# Fitting a nanobody to a Bacillus DUF4367 protein

How does a binder grip a surface crowded with both kinds of charge? The site considered here, on a DUF4367 domain-containing protein from Bacillus, consists largely of β-strands in which lysines and arginines lie among acidic and aromatic residues. Covering a charged group costs it some of its surrounding water, and a binder has to offer something in return.

The target sequence, which may be one domain of the protein: MKFIRTFMLLGALLSLILYTSPSFARTESNKGILLSEVKKKAEFKVLTPQEFLGNWSLVIKPYPSERSSKIDKIRLTYVDKSLKDYMMLGIEQRKADTSLLENRGEVVKIKNSKGLFEAWEGGSPKGGILRWVQSGTYIEMHSSKLTKKEMLGLAQSMQ

The starting nanobody (VHH): QVQLAETGGGLVQPGGARTLSCAASESLLKLFYMGWYRQAPGKPRELVAEISRYGRTSYGDSLKGRFTISRDNAANTVNLQMNNLAPEDTALYYCNAEKIGRHYYGLYWGQGTQVTVSS

All the structures and binding effects that follow come from computation, not from experiment. Residues are numbered sequentially along each chain, without an antibody numbering scheme. Each design is made from, and compared with, the best one so far, called the working design. At first this is the starting nanobody, which has no reliably predicted position on the target.

1. Is the Tyr105Glu variant worse at binding than the working design? Yes, it is predicted to be worse. An aromatic ring in the binder's CDR3 loop gives way to a negative charge, but neither version docks convincingly, so there are no contacts to explain the loss.

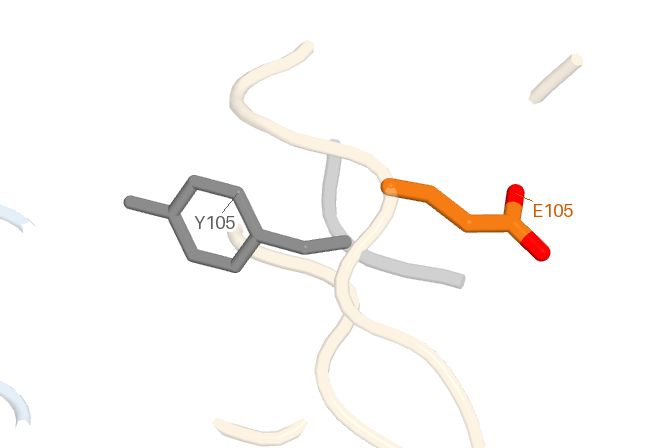
Tyr105Glu, with the old side chain in gray overlaid on the new in orange; target residues, otherwise blue, are too distant to appear. These views use one predicted model apiece and draw its polar contacts as dashes; some don't hold up in repeat predictions, and the text doesn't count them.

2. How would binding shift if the binder took on Glu98Asp? It would likely weaken. This CDR3 substitution keeps the negative charge and shortens its reach by one carbon. With no dependable model of either complex, it is unclear whether reach is the cause.

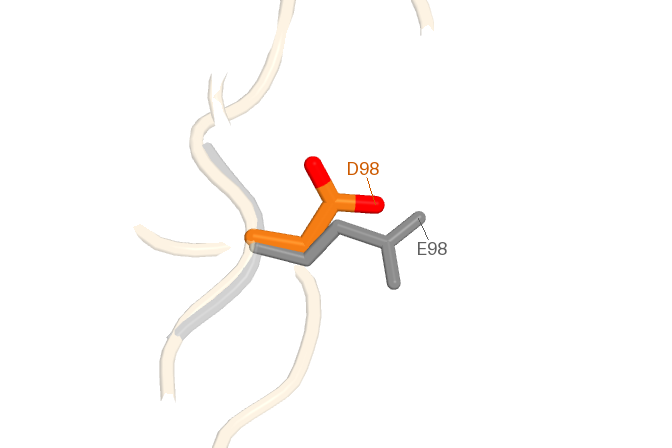
Glu98Asp, with the old binder laid onto the new pose and no target residue close enough to draw.

3. Should Tyr33Trp + Gly101Gln + His103Lys be avoided? Yes, predicted binding drops. CDR1 gets a larger ring, while CDR3 loses a flexible glycine and gains a positive charge. The placement remains uncertain, and no single substitution can be blamed.

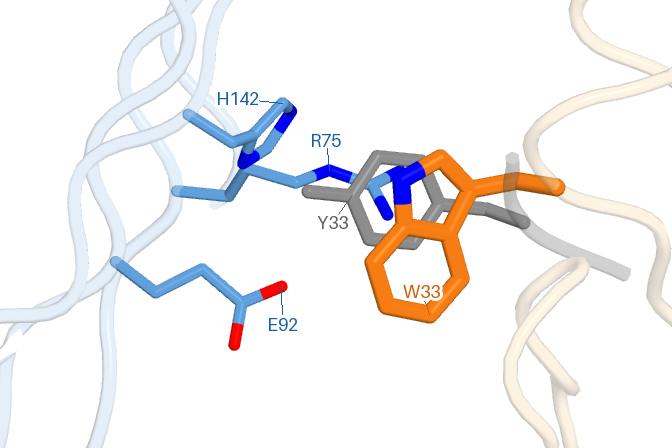
Tyr33Trp, shown with target Arg75, Glu92 and His142.

4. Does Phe32Ser + Tyr33Leu + Tyr54Lys make a poorer binder than the working design? Yes, it is computed to be poorer. Three aromatic rings disappear from CDR1 and CDR2 at once. Such rings often supply broad packing surfaces, though there is no trustworthy pose here to confirm that explanation.

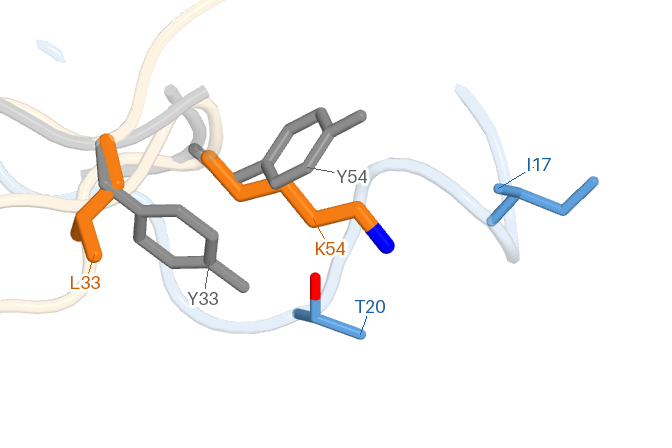
Tyr54Lys and Tyr33Leu, overlaid in the new pose with target Ile17 and Thr20.

5. What would Glu50Trp + Arg56Ala + Gly101Ala do to binding? It would probably weaken it. The binder's CDR2 gives up a charge of each sign, and its CDR3 gains a methyl group. The nanobody still finds no settled position, leaving the cause open.

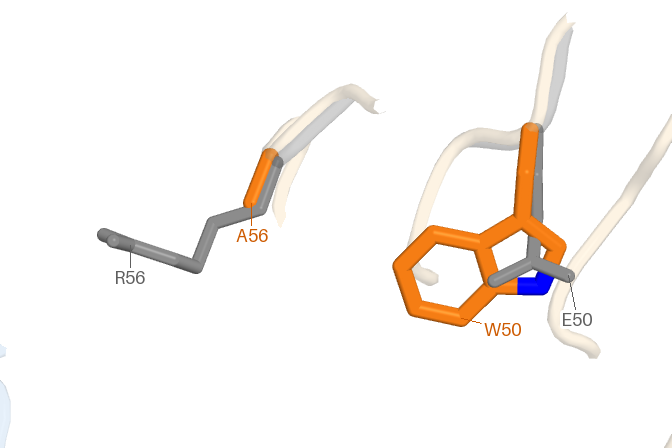
Arg56Ala and Glu50Trp, overlaid in the new pose with no target residue in drawing range.

6. Is Glu50Tyr + Tyr105Thr + Leu107Phe a combination to avoid? Yes, modelled binding falls. Rings arrive at binder positions 50 and 107 as one leaves position 105, and the rearrangement yields no credible interface to interpret.

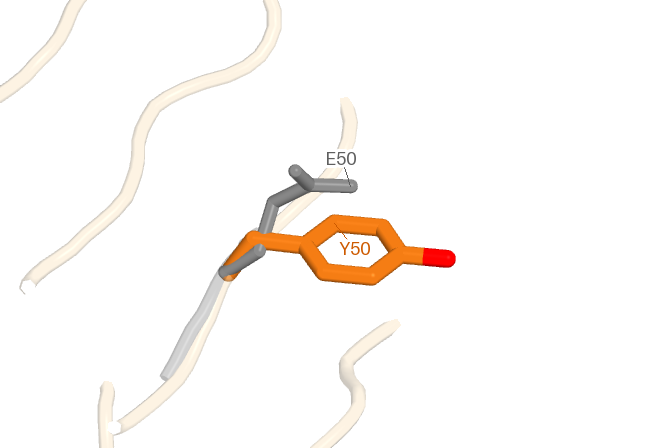
Glu50Tyr, with the old binder superposed on the new pose and the target too far away to show.

7. Is the Tyr54Asn variant a weaker binder than the working design? Yes, it is expected to be weaker. Asparagine can still form hydrogen bonds from CDR2 but offers much less surface than tyrosine. Neither model is firm enough to tie that difference to a contact.

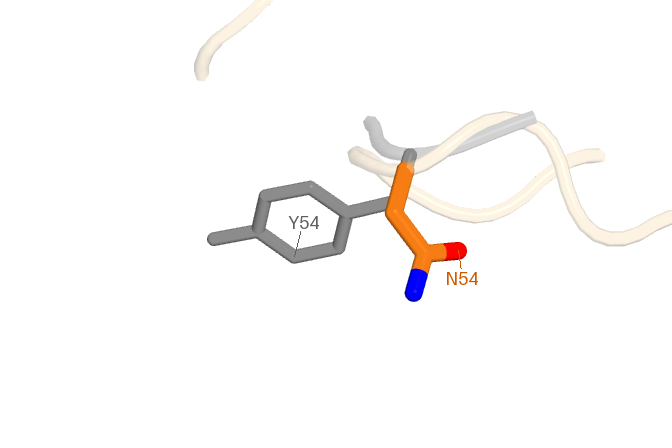
Tyr54Asn, overlaid in the new pose without any target residue near enough to include.

8. How would binding respond to Glu98Thr? It would likely decline. Threonine is short, branched and neutral, and like aspartate it fares worse than glutamate at this binder position. The docking is again unresolved, and the starting sequence remains the working design.

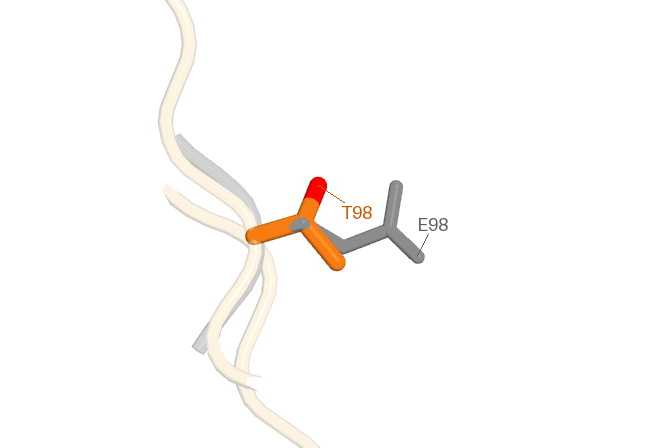
Glu98Thr, with old and new binders superposed and no target residue within range.

9. Should Arg102Ile be avoided? No, it gives a large boost to predicted binding. The nanobody now takes up a well-defined pose, in which Ile102 of CDR3 only grazes target Tyr86 and Ser144. Such light contact hardly explains so large a gain. One plausible inference is that removing arginine matters most, since a long positive side chain may be unwelcome near a site rich in lysine and arginine. This becomes the working design.

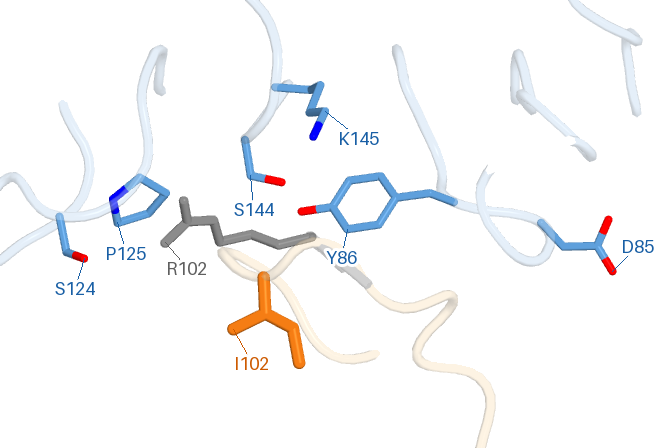
Arg102Ile, shown with target residues including Asp85, Tyr86, Ser144 and Lys145.

10. Is the Glu98Met variant worse than this new working design? Yes, it is predicted to be far worse. Binder Glu98 forms a salt bridge with target Arg75. Methionine has a similar length but no charge, and with it the defined pose is lost, suggesting that the charge pair helps anchor the complex.

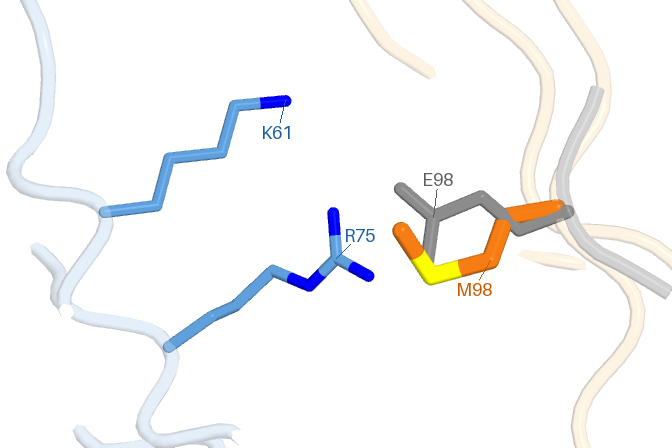
Glu98Met, laid onto the working design's pose beside target Lys61 and Arg75.

11. How would binding shift with Arg56Tyr + Tyr104Arg + Leu107Asp? It would probably strengthen. Binder Arg56 makes salt bridges with target Glu92 and Glu140 and rests against Leu100 and Tyr138, but it also sits near the like charge of target Arg94. In a shifted pose, Tyr56 instead lies against target Lys73 and Arg94. A neutral ring can cover those long side chains without repulsion, which may repay the lost salt bridges. In the binder's CDR3, Arg104 packs against target Tyr86, which Tyr104 only brushes, while position 107 has no lasting contact before or after. The credit cannot be divided, and all three substitutions join the working design.

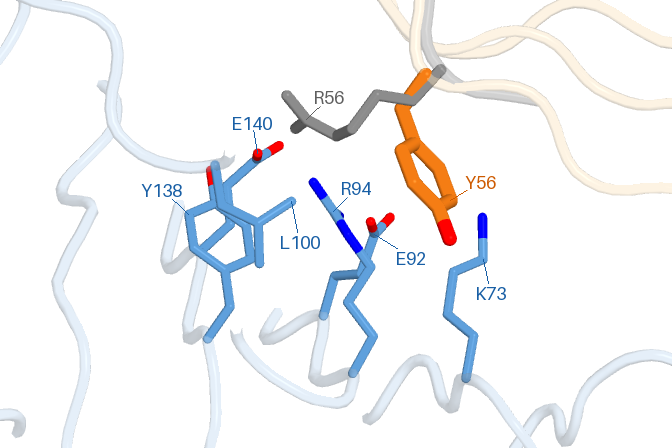
Arg56Tyr among target Lys73, Glu92, Arg94, Leu100, Tyr138 and Glu140.

12. Is there reason to avoid Leu29Tyr? Not necessarily; its predicted effect is about neutral. Neither side chain at this CDR1 position keeps hold of the target. The pose moves, bringing binder Tyr33 against target Thr77 and binder Ile100 against target Val59, but also placing binder Lys64 near the positive charge of target Arg104. These effects may offset one another, and the substitution is not kept.

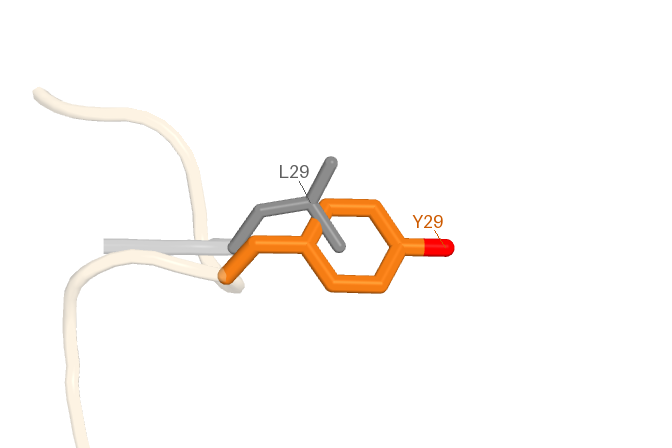
Leu29Tyr, overlaid in the new pose with no target residue close enough to appear.

13. Does Tyr54Phe + Ser58Asp + Glu98Met bind less well than the working design? Yes, much less well by prediction. In the working design, binder Tyr54 nestles against target Arg104, Ile129, Arg131 and Glu140 and hydrogen-bonds to Glu118. Binder Ser58 touches target Tyr63 and hydrogen-bonds to Lys73. The variant removes the tyrosine's hydroxyl, puts a charge in place of the serine and gives up the carboxylate that pairs with target Arg75. It has no dependable pose. Glu98Met is already damaging alone in design 10, so this says little about the other two substitutions.

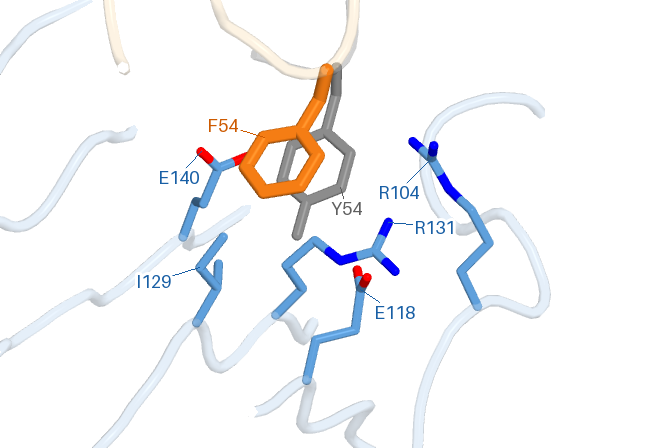
Tyr54Phe, placed in the working design's pose with target Arg104, Glu118, Ile129, Arg131 and Glu140.

14. What would Glu98Met alone do to the current working design? It would likely weaken binding sharply. Once again the salt bridge to target Arg75 goes, and the nanobody can no longer be placed with confidence. The substitutions from design 11 apparently do not make that charge pair dispensable.

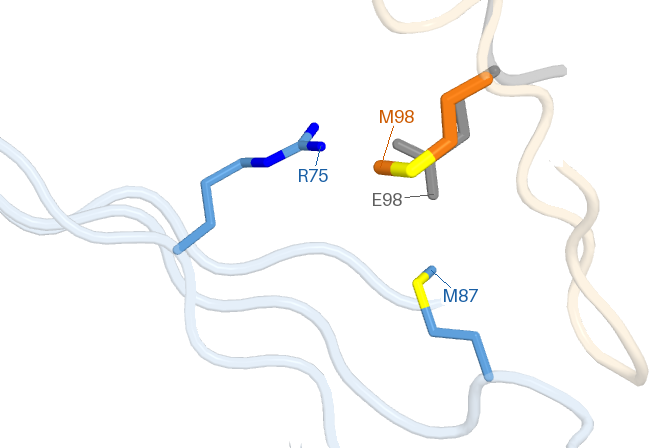
Glu98Met, superposed on the working design's pose near target Arg75 and Met87.

15. Should Ser58Phe be avoided? Yes, computed binding drops steeply. The binder's small serine fits against target Tyr63 while hydrogen-bonding to Lys73. Phenylalanine loses both interactions and meets target Glu92 instead. A bulky nonpolar ring beside a carboxylate seems a poor exchange for that close polar fit.

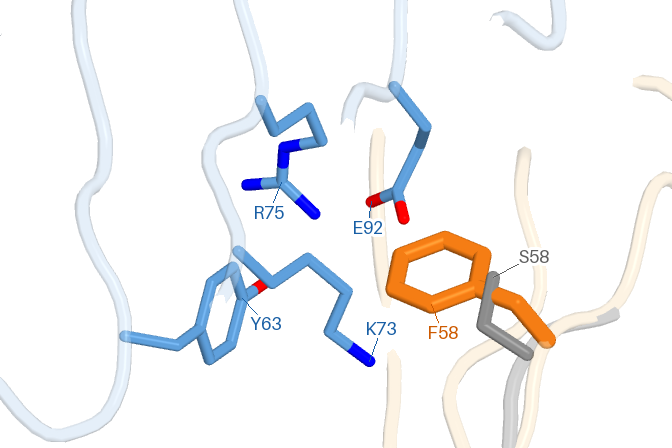
Ser58Phe, overlaid in the new pose with target Tyr63, Lys73, Arg75 and Glu92.

16. Is the Tyr33Asp variant worse at binding than the working design? Yes, it is modelled as far worse. Binder Tyr33 lies against target Arg75 and hydrogen-bonds to Glu92, whereas the variant has no reliable pose. Aspartate might look like a partner for the arginine, but it lacks the ring's reach and surface, and its charge could repel the glutamate.

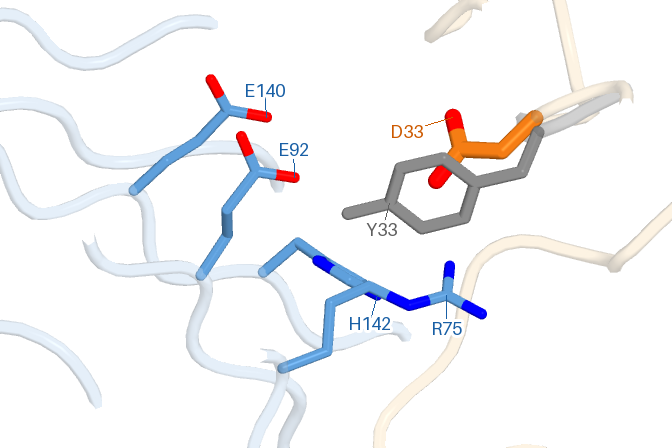
Tyr33Asp, laid onto the working design's pose with target Arg75, Glu92, Glu140 and His142.

17. How would binding change if the binder took on His103Gly? It would probably stay about the same. This CDR3 histidine only skims target Tyr86 and Met87, and glycine makes similarly faint contact with those two and Asp85. The ring appears to contribute little, but removing it brings no clear gain, so His103 stays.

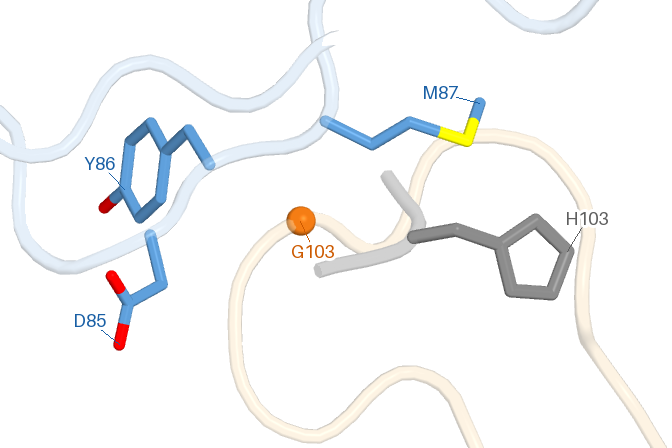
His103Gly, overlaid in the new pose beside target Asp85, Tyr86 and Met87.

18. Should Phe32Leu + Tyr33Phe + Ser58Glu be avoided? Yes, predicted binding falls a long way. Binder Phe32 packs against target Trp120, Ile129 and His142, and leucine loses the Ile129 contact. Binder Phe33 still touches target Arg75 and Glu92 but lacks the hydroxyl for the hydrogen bond. Binder Glu58 lies against target Tyr63 and Lys73 without serine's hydrogen bond, and brings its negative charge close to target Asp72. The pose also shifts, and binder Glu50 loses its salt bridge to target Lys61. Any of these changes could contribute to the drop.

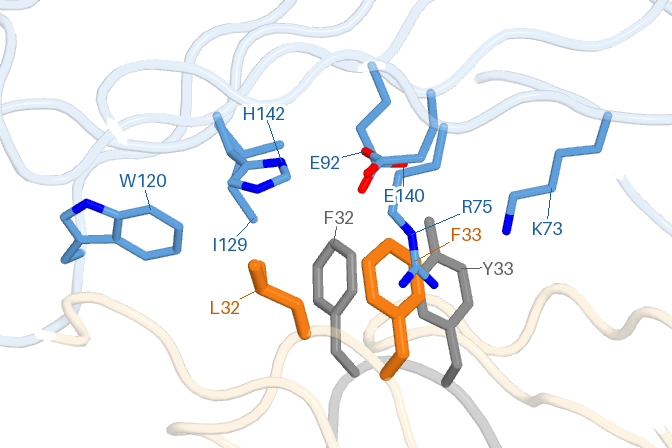
Phe32Leu and Tyr33Phe, with target residues including Arg75, Glu92, Trp120, Ile129 and His142.

The best design overall is design 11, which carries Arg56Tyr + Arg102Ile + Tyr104Arg + Leu107Asp relative to the start. It has a confidently modelled interface and is predicted to bind far better than the starting nanobody.

Its sequence: QVQLAETGGGLVQPGGARTLSCAASESLLKLFYMGWYRQAPGKPRELVAEISRYGYTSYGDSLKGRFTISRDNAANTVNLQMNNLAPEDTALYYCNAEKIGIHRYGDYWGQGTQVTVSS

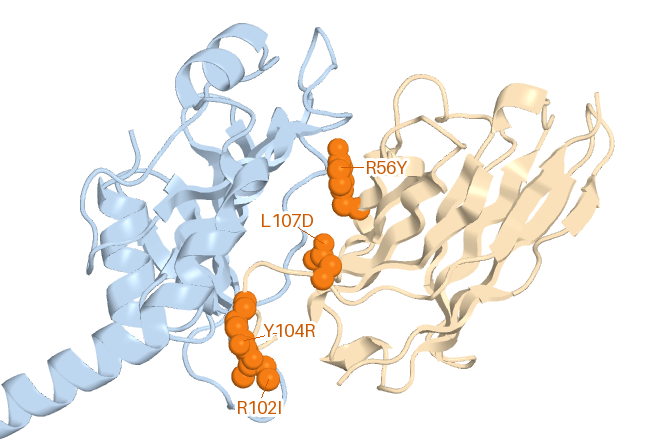
The final complex, with the target in pale blue, the binder in pale orange and the side chains that differ from the start as orange spheres.

So what does this target want? The predictions favor acidic side chains placed precisely against its basic strands. Binder Glu98 pairs with target Arg75, and every replacement tried fares worse. Binder Glu50 bridges to target Lys61, Lys73 and Arg75, although no design tests it alone.

Around those charges, the models favor aromatic rings, often with a hydroxyl. Binder Tyr33 engages target Arg75 and Glu92, Tyr54 covers the patch around target Ile129 and bonds to Glu118, Phe32 meets target Trp120 and His142, and Tyr56 lies along target Lys73 and Arg94. Binder position 58 seems to suit a small hydrogen-bonding residue such as serine. In CDR3, isoleucine is strongly preferred to arginine at 102, while binder Gly101, Arg104 and Tyr105 hold the stretch around target Asp85 and Tyr86.

The predictions argue against removing the binder's charge at 98, putting an acid in place of the ring at 33, adding bulk at 58 or restoring arginine at 102. On such a mixed surface, a charged side chain needs to suit all of its neighbours as well as its nearest partner.